Scientist: The target is bacterial excinuclease ABC subunit C, or possibly one domain of it: MFHVYLLRSCIHPQMTYIGFTTKDVSKRIAEHNRKLTKTTAPHIPWKVEVVVSFADRKRAEDFEYYLKAGSGYVFAKRHFWSENPGPTKLAK

The starting design is a 70-residue minibinder: QEKEEEEVRELAKAILEVLKYRFGLELSEKEVEVRKRRYPEKGRTRTVFDVVRPEDVRSPAVMVEIYRDQ

Folding the sequences together gives this model.
């Protein structure tokens, strides 16, 4: 399967990271925590919050892109950050 | 624990709705299977939601895994 994963920094809880891997997700997270990725190294250690895994690579890549850009960023901010005060308001 | 369960279900629902409406995945109540698994090394709860097709329930099209601290 093809994995889109969201990490949260243990020391900076508002810091999140969205990544893609075909590897075992736990091994990929360990690589982040060993300072092997420049973007994530300043906020080590990281913990996984969500993994969405797809059988179809194209769908996984589209979902990753959605989360990183445009309206998907708002969705991620509202739902993935537990301290984010994004209210669940239903129009009706 | 009941509060944690509600938060996890709401997040899973939000993710599945995006997948359905934006990415065209067929979702029904019969196509979503919940498997809960505790993550023992750090006292975290791992909740797994499978989106399966009726004709092949053993090969999920999508899995959603949500982790929460205990």
């Amino acid at each position: 399967m093809f994995h889109v994963y969201l990490l949260r920094s243990c020391i900076h809880p508002q810091m999140t990271y969205i990544g893609f891997t075909t590897k075992d997700v736990s091994k990929r997270i360990a690589e982040h925590n060993r300072k092997l990725t420049k973007t994530t190294a300043p906020h080590i250690p990281w913990k996984v919050e969500v993994v969405v895994s797809f059988a179809d690579r194209k769908r996984a890549e589209d979902f990753e892109y959605y989360l990183k850009a445009g309206s998907g960023y708002v969705f991620a901010k509202r739902h993935f950050w537990s301290e984010n005060p994004g209210p669940t308001k239903l129009a009706k | 624990q009941e509060k944690e369960e509600e938060e996890v279900r709401e997040l899973a629902k939000a993710i599945l709705e995006v997948l359905k409406y934006r990415f065209g995945l067929e979702l029904s109540e019969k196509e979503v299977e919940v498997r809960k698994r505790r993550y023992p090394e750090k006292g975290r709860t791992r909740t797994v939601f499978d989106v399966v097709r009726p004709e092949d329930v053993r090969s999920p099209a999508v899995m959603v895994e949500i982790y929460r601290d205990q």

How does it sit?

Colleague: Every structure and binding effect here comes from computation, with nothing measured at the bench. The binder's third strand pairs with a target strand, making backbone hydrogen bonds to target E49, V51, S53 and A55. Its first helix lays L11, A14, I15, V18, L19, R22 and F23 across a largely aromatic patch that includes target F54, F63, Y66, F75 and F80. Binder R44 and R68 form salt bridges with target E49, and binder D69 forms one with target K47.

Scientist: Binder Y67, on the third strand, touches target V48 and E49 and shares a backbone hydrogen bond with E49. What happens to affinity with Y67->H?

Colleague: Predicted affinity holds steady. Histidine keeps those contacts, so a smaller ring seems sufficient, despite some reshuffling elsewhere. The starting design remains the current lead.

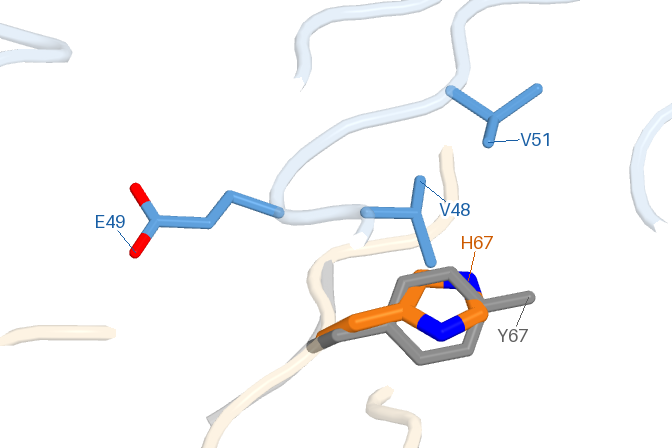
Binder mutation Y67->H beside target V48, E49 and V51, with the old side chain gray, the new one orange and target residues blue. Dashes in these pictures mark polar contacts in a single prediction; the discussion ignores those that don't recur across predictions.

Scientist: On the same strand, E65 rests against target V51 and bonds to its backbone. Should I prioritize E65->V?

Colleague: No particular reason to; predicted binding is unchanged. Valine loses the packing contact but retains the backbone bond, which probably matters more.

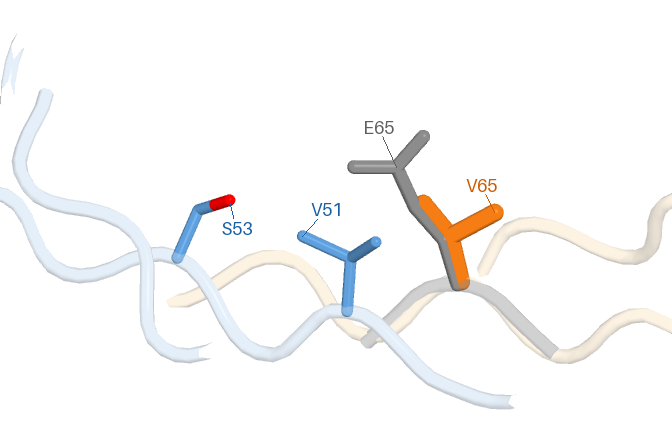
Binder mutation E65->V near target V51 and S53.

Scientist: A61, also on that strand, makes just a backbone hydrogen bond with target A55. Give me a call on A61->F: keep, cut or indifferent?

Colleague: Keep; predicted binding improves, and this variant becomes the current lead. Phenylalanine makes the same bond and no new steady contact, so the contacts don't explain the gain. Aromatic residues generally favor strands more than alanine does, which might help.

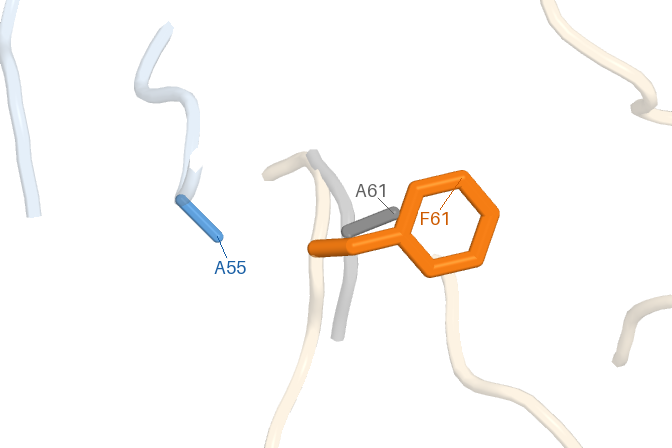
Binder mutation A61->F beside target A55.

Scientist: In the lead's first helix, F23 lies against target D62, F63 and Y66, and its backbone hydrogen-bonds to target R59. Does F23->L strengthen, weaken or preserve binding?

Colleague: It strengthens it, by this estimate, and joins F61 in the current lead. Leucine gives up target Y66 but keeps the other contacts, while binder V18 now reaches target F63. A smaller hydrophobic side chain may let the helix settle better against the aromatic patch.

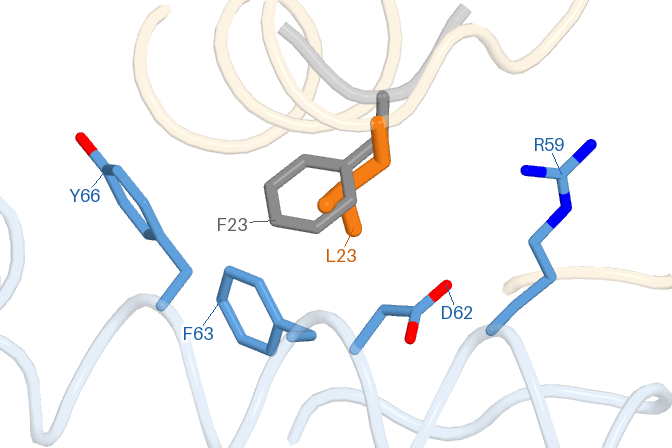
Binder mutation F23->L among target R59, D62, F63 and Y66.

Scientist: M63, on the binder's third strand, touches target M1 and pairs with the backbone of target S53. If I introduce M63->E, what happens?

Colleague: Predicted binding stays put. Glutamate drops the M1 contact and preserves the pairing, suggesting that contact is dispensable.

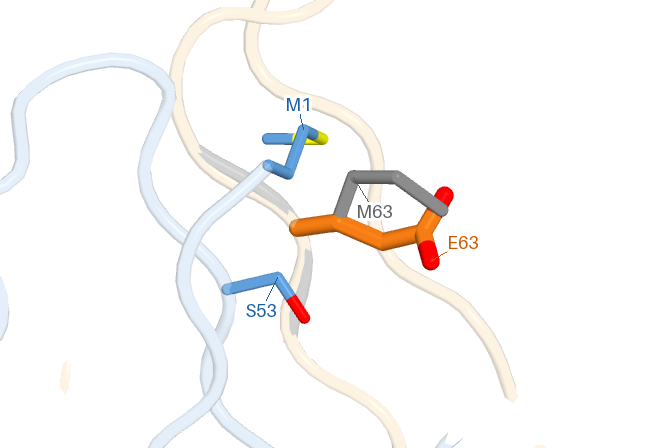
Binder mutation M63->E near target M1 and S53.

Scientist: Binder L23 sits against target D62 and F63, with that backbone bond to R59. What happens to affinity with L23->G?

Colleague: Predicted affinity falls sharply, so leucine stays. The R59 bond survives, but glycine has no side chain to cover D62 and F63. Despite some new contacts elsewhere, binder I15 loses target V52, binder L19 loses target F63, and binder R44 loses its salt bridge. Removing a hydrophobic anchor and making the helix more flexible probably both contribute.

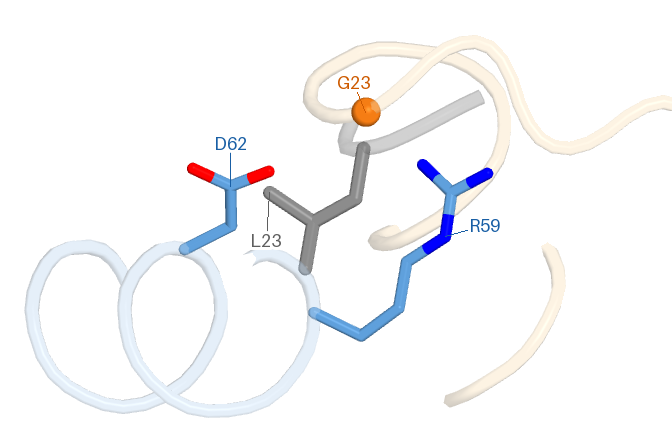
Binder mutation L23->G near target R59 and D62, with the old binder overlaid on the new pose.

Scientist: E41, on the binder's first strand, has no steady contact with the target. Is E41->V worth prioritizing?

Colleague: Not especially; modelled binding is unchanged. Valine makes no steady contact either, as you might expect away from the interface.

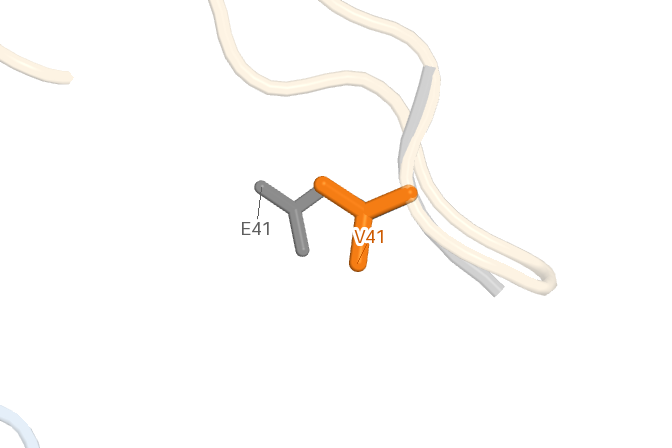
Binder mutation E41->V, with no target residue near enough to show.

Scientist: I66, on the third strand, only grazes target E49. Keep, cut or indifferent on I66->T?

Colleague: Cut; predicted binding worsens greatly. Threonine brushes target E49 and V50, which hardly explains so large a loss. Elsewhere, binder L19 loses target F63, while binder A14 gains target H79. Perhaps isoleucine supports the binder's own packing, and a smaller, polar residue lets the helix shift against the strand.

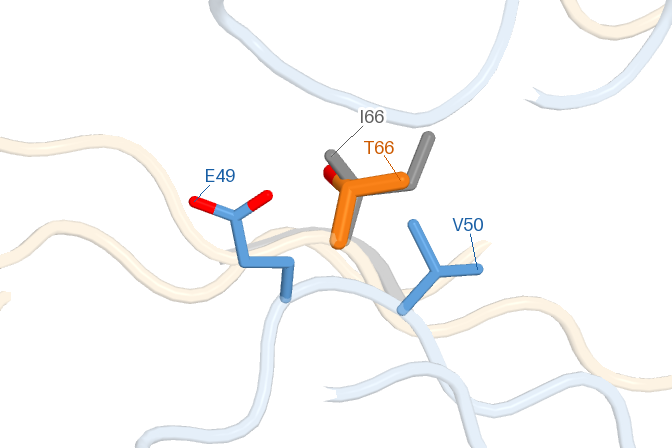
Binder mutation I66->T near target E49 and V50.

Scientist: V62, on the same strand, nestles against target F54. What's your best estimate for V62->M?

Colleague: It weakens binding substantially, by this estimate, so valine stays. Methionine touches target V52 as well as F54, and the binder's helix gains contacts too. But binder L19 again loses target F63, and the salt bridge from binder R44 to target E49 disappears. The longer side chain may crowd a space that suits compact, branched valine. Extra contacts need not mean a better fit.

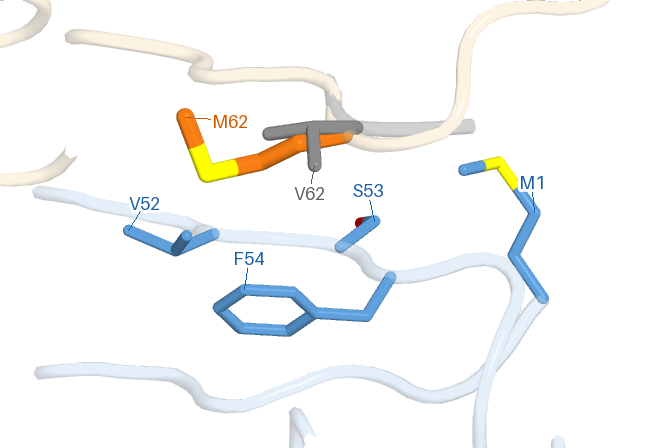
Binder mutation V62->M among target M1, V52, S53 and F54.

Scientist: Back to binder Y67, against target V48 and E49. Suppose I introduce Y67->F?

Colleague: Binding is expected to stay put. Phenylalanine retains both contacts and the backbone bond, so the tyrosine hydroxyl appears unnecessary.

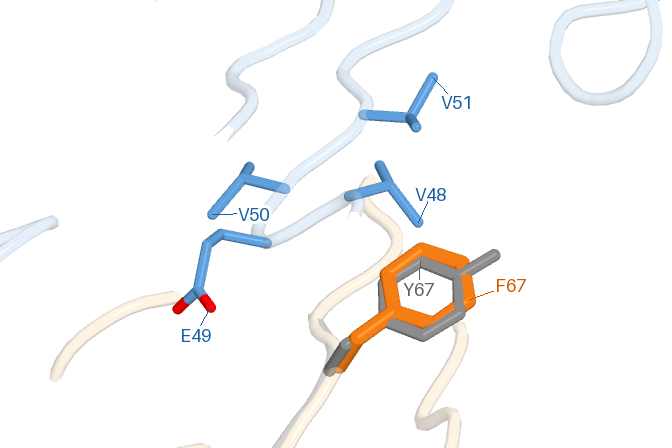
Binder mutation Y67->F beside target V48, E49, V50 and V51.

Scientist: R22, in the first helix, leans on target Y66. What does R22->Q do to affinity?

Colleague: Computed affinity holds steady. Glutamine also meets Y66, suggesting that the positive charge adds little.

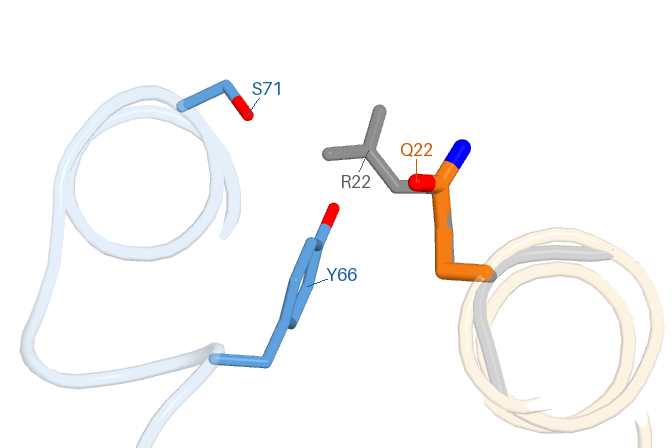
Binder mutation R22->Q near target Y66 and S71.

Scientist: Binder E65 still has its packing and backbone bond with target V51. Should I prioritize E65->Q?

Colleague: There's no particular reason; predicted binding is the same. Like valine, glutamine keeps only the backbone bond. Neither the charge nor the packing seems essential.

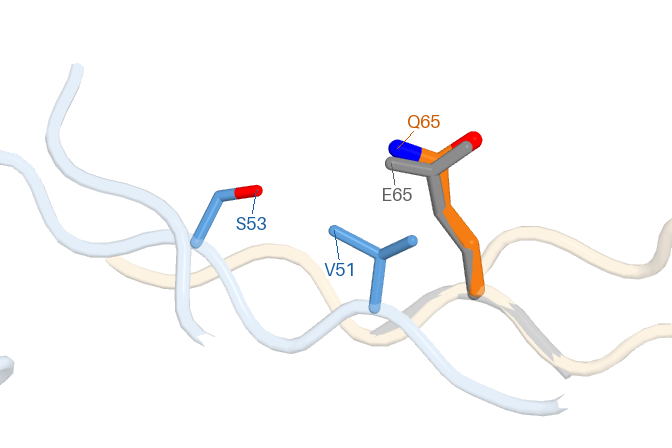
Binder mutation E65->Q near target V51 and S53.

Scientist: What's your call on R22->A, at the binder's arginine that touches target Y66?

Colleague: Indifferent; predicted binding is flat. Even alanine reaches Y66, so the part of the side chain nearest the helix may be enough.

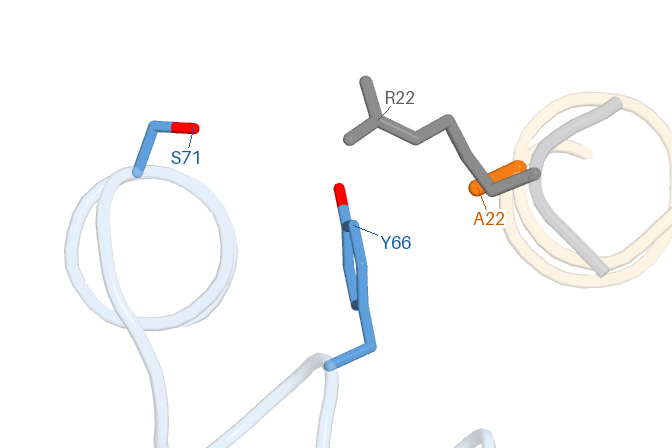
Binder mutation R22->A near target Y66 and S71.

Scientist: Binder M63 contacts target M1 and the S53 backbone. Would M63->K strengthen, weaken or preserve binding?

Colleague: Preserve it, by this estimate. Lysine keeps both contacts. Binder R44 also no longer sits close to the similarly charged target K47, without apparent benefit. With either charge tolerated at binder position 63, the backbone pairing looks like its main job.

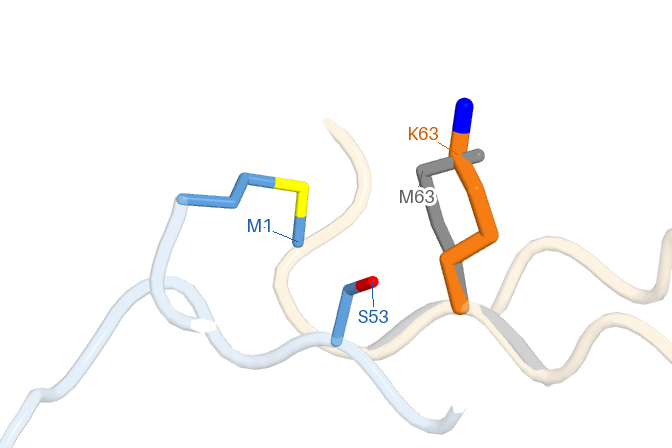
Binder mutation M63->K near target M1 and S53.

Scientist: What happens if I introduce R22->M, where the binder's arginine meets target Y66?

Colleague: Modelled binding stays put. Methionine touches Y66 too, and its more hydrophobic character brings no evident advantage.

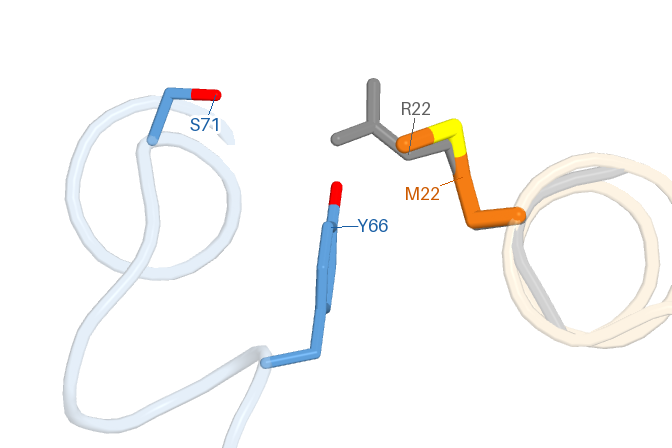
Binder mutation R22->M near target Y66 and S71.

Scientist: E2, at the start of the first helix, makes no lasting target contact. What happens to affinity with E2->D?

Colleague: Predicted affinity holds steady. Aspartate keeps the charge and likewise has no steady contact with the target.

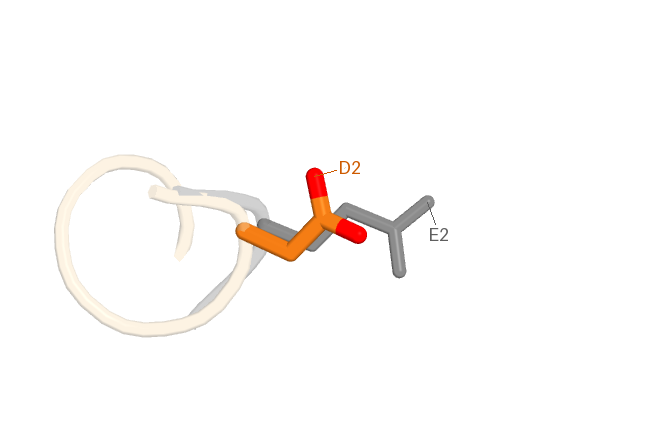
Binder mutation E2->D, with no target residue close enough to appear.

Scientist: V18, in that helix, fits against target F63, Y66 and F75. Should I prioritize V18->A?

Colleague: No particular reason to; predicted binding is unchanged. Alanine loses F63 but still touches Y66 and F75. A small side chain apparently suffices, which also cautions against crediting the F23->L gain to V18's new contact alone.

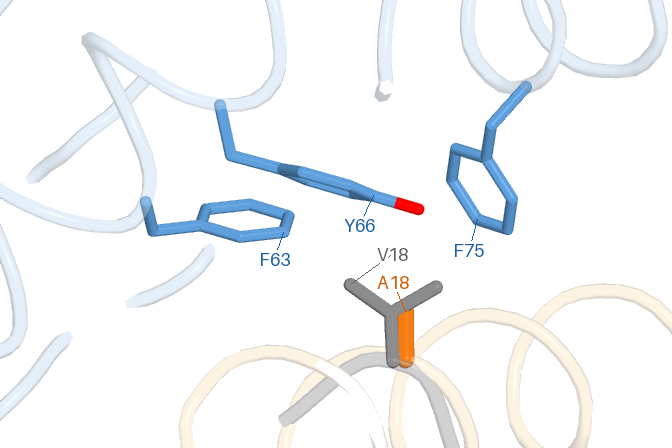
Binder mutation V18->A among target F63, Y66 and F75.

Scientist: And V18->Y, replacing the valine among those three target rings: keep, cut or indifferent?

Colleague: Cut; predicted binding worsens. Tyrosine touches target F63 and Y66 but loses F75, while binder A14 gains target H79. Since valine and alanine both fit, the ring is probably too bulky for this spot.

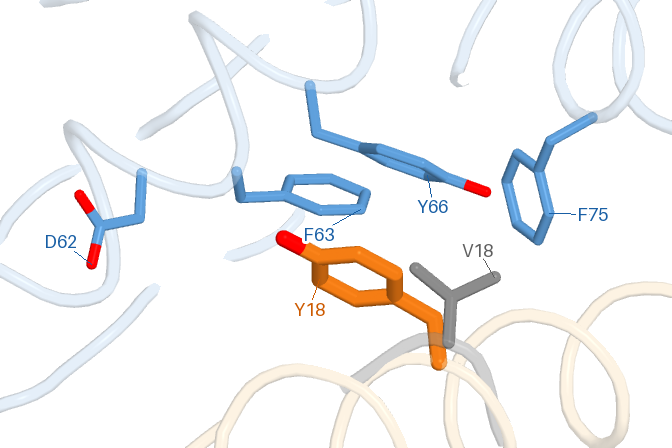
Binder mutation V18->Y among target D62, F63, Y66 and F75.

Scientist: Which design comes out best overall?

Colleague: The one carrying A61->F + F23->L. It has a confidently modelled interface and is predicted to bind far better than the start: QEKEEEEVRELAKAILEVLKYRLGLELSEKEVEVRKRRYPEKGRTRTVFDVVRPEDVRSPFVMVEIYRDQ

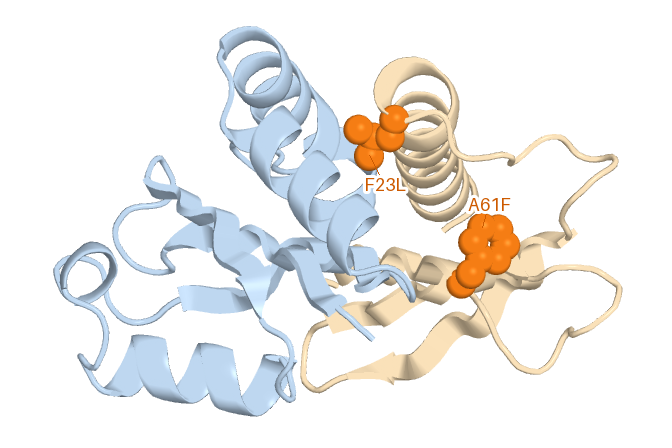
The final complex, with the target pale blue, the binder pale orange and the side chains that differ from the start as orange spheres.

Scientist: So what does this target want from a binder?

Colleague: The predictions favor a paired strand beside a closely fitted hydrophobic helix. Binder positions 61, 63, 65 and 67 supply backbone bonds to target A55, S53, V51 and E49. Phenylalanine is preferred to alanine at 61, positions 63 and 65 accept varied side chains, and 67 takes all three rings tried. Between them, the predictions favor compact valine at 62, against target F54, and hydrophobic isoleucine at 66, even though it hardly touches the target.

On the helix, they favor leucine at 23, against target D62 and F63, and a small nonpolar residue at 18, while 22 is permissive. Binder L11, A14, I15 and L19 cover more of the hydrophobic patch, and binder R44 and D69 complement target E49 and K47, though none of those is mutated here.

Avoid glycine at 23, methionine at 62, threonine at 66 and tyrosine at 18. The first three bring the largest predicted losses, and each separates binder L19 from target F63, so that contact may be a useful sign of a well-seated helix.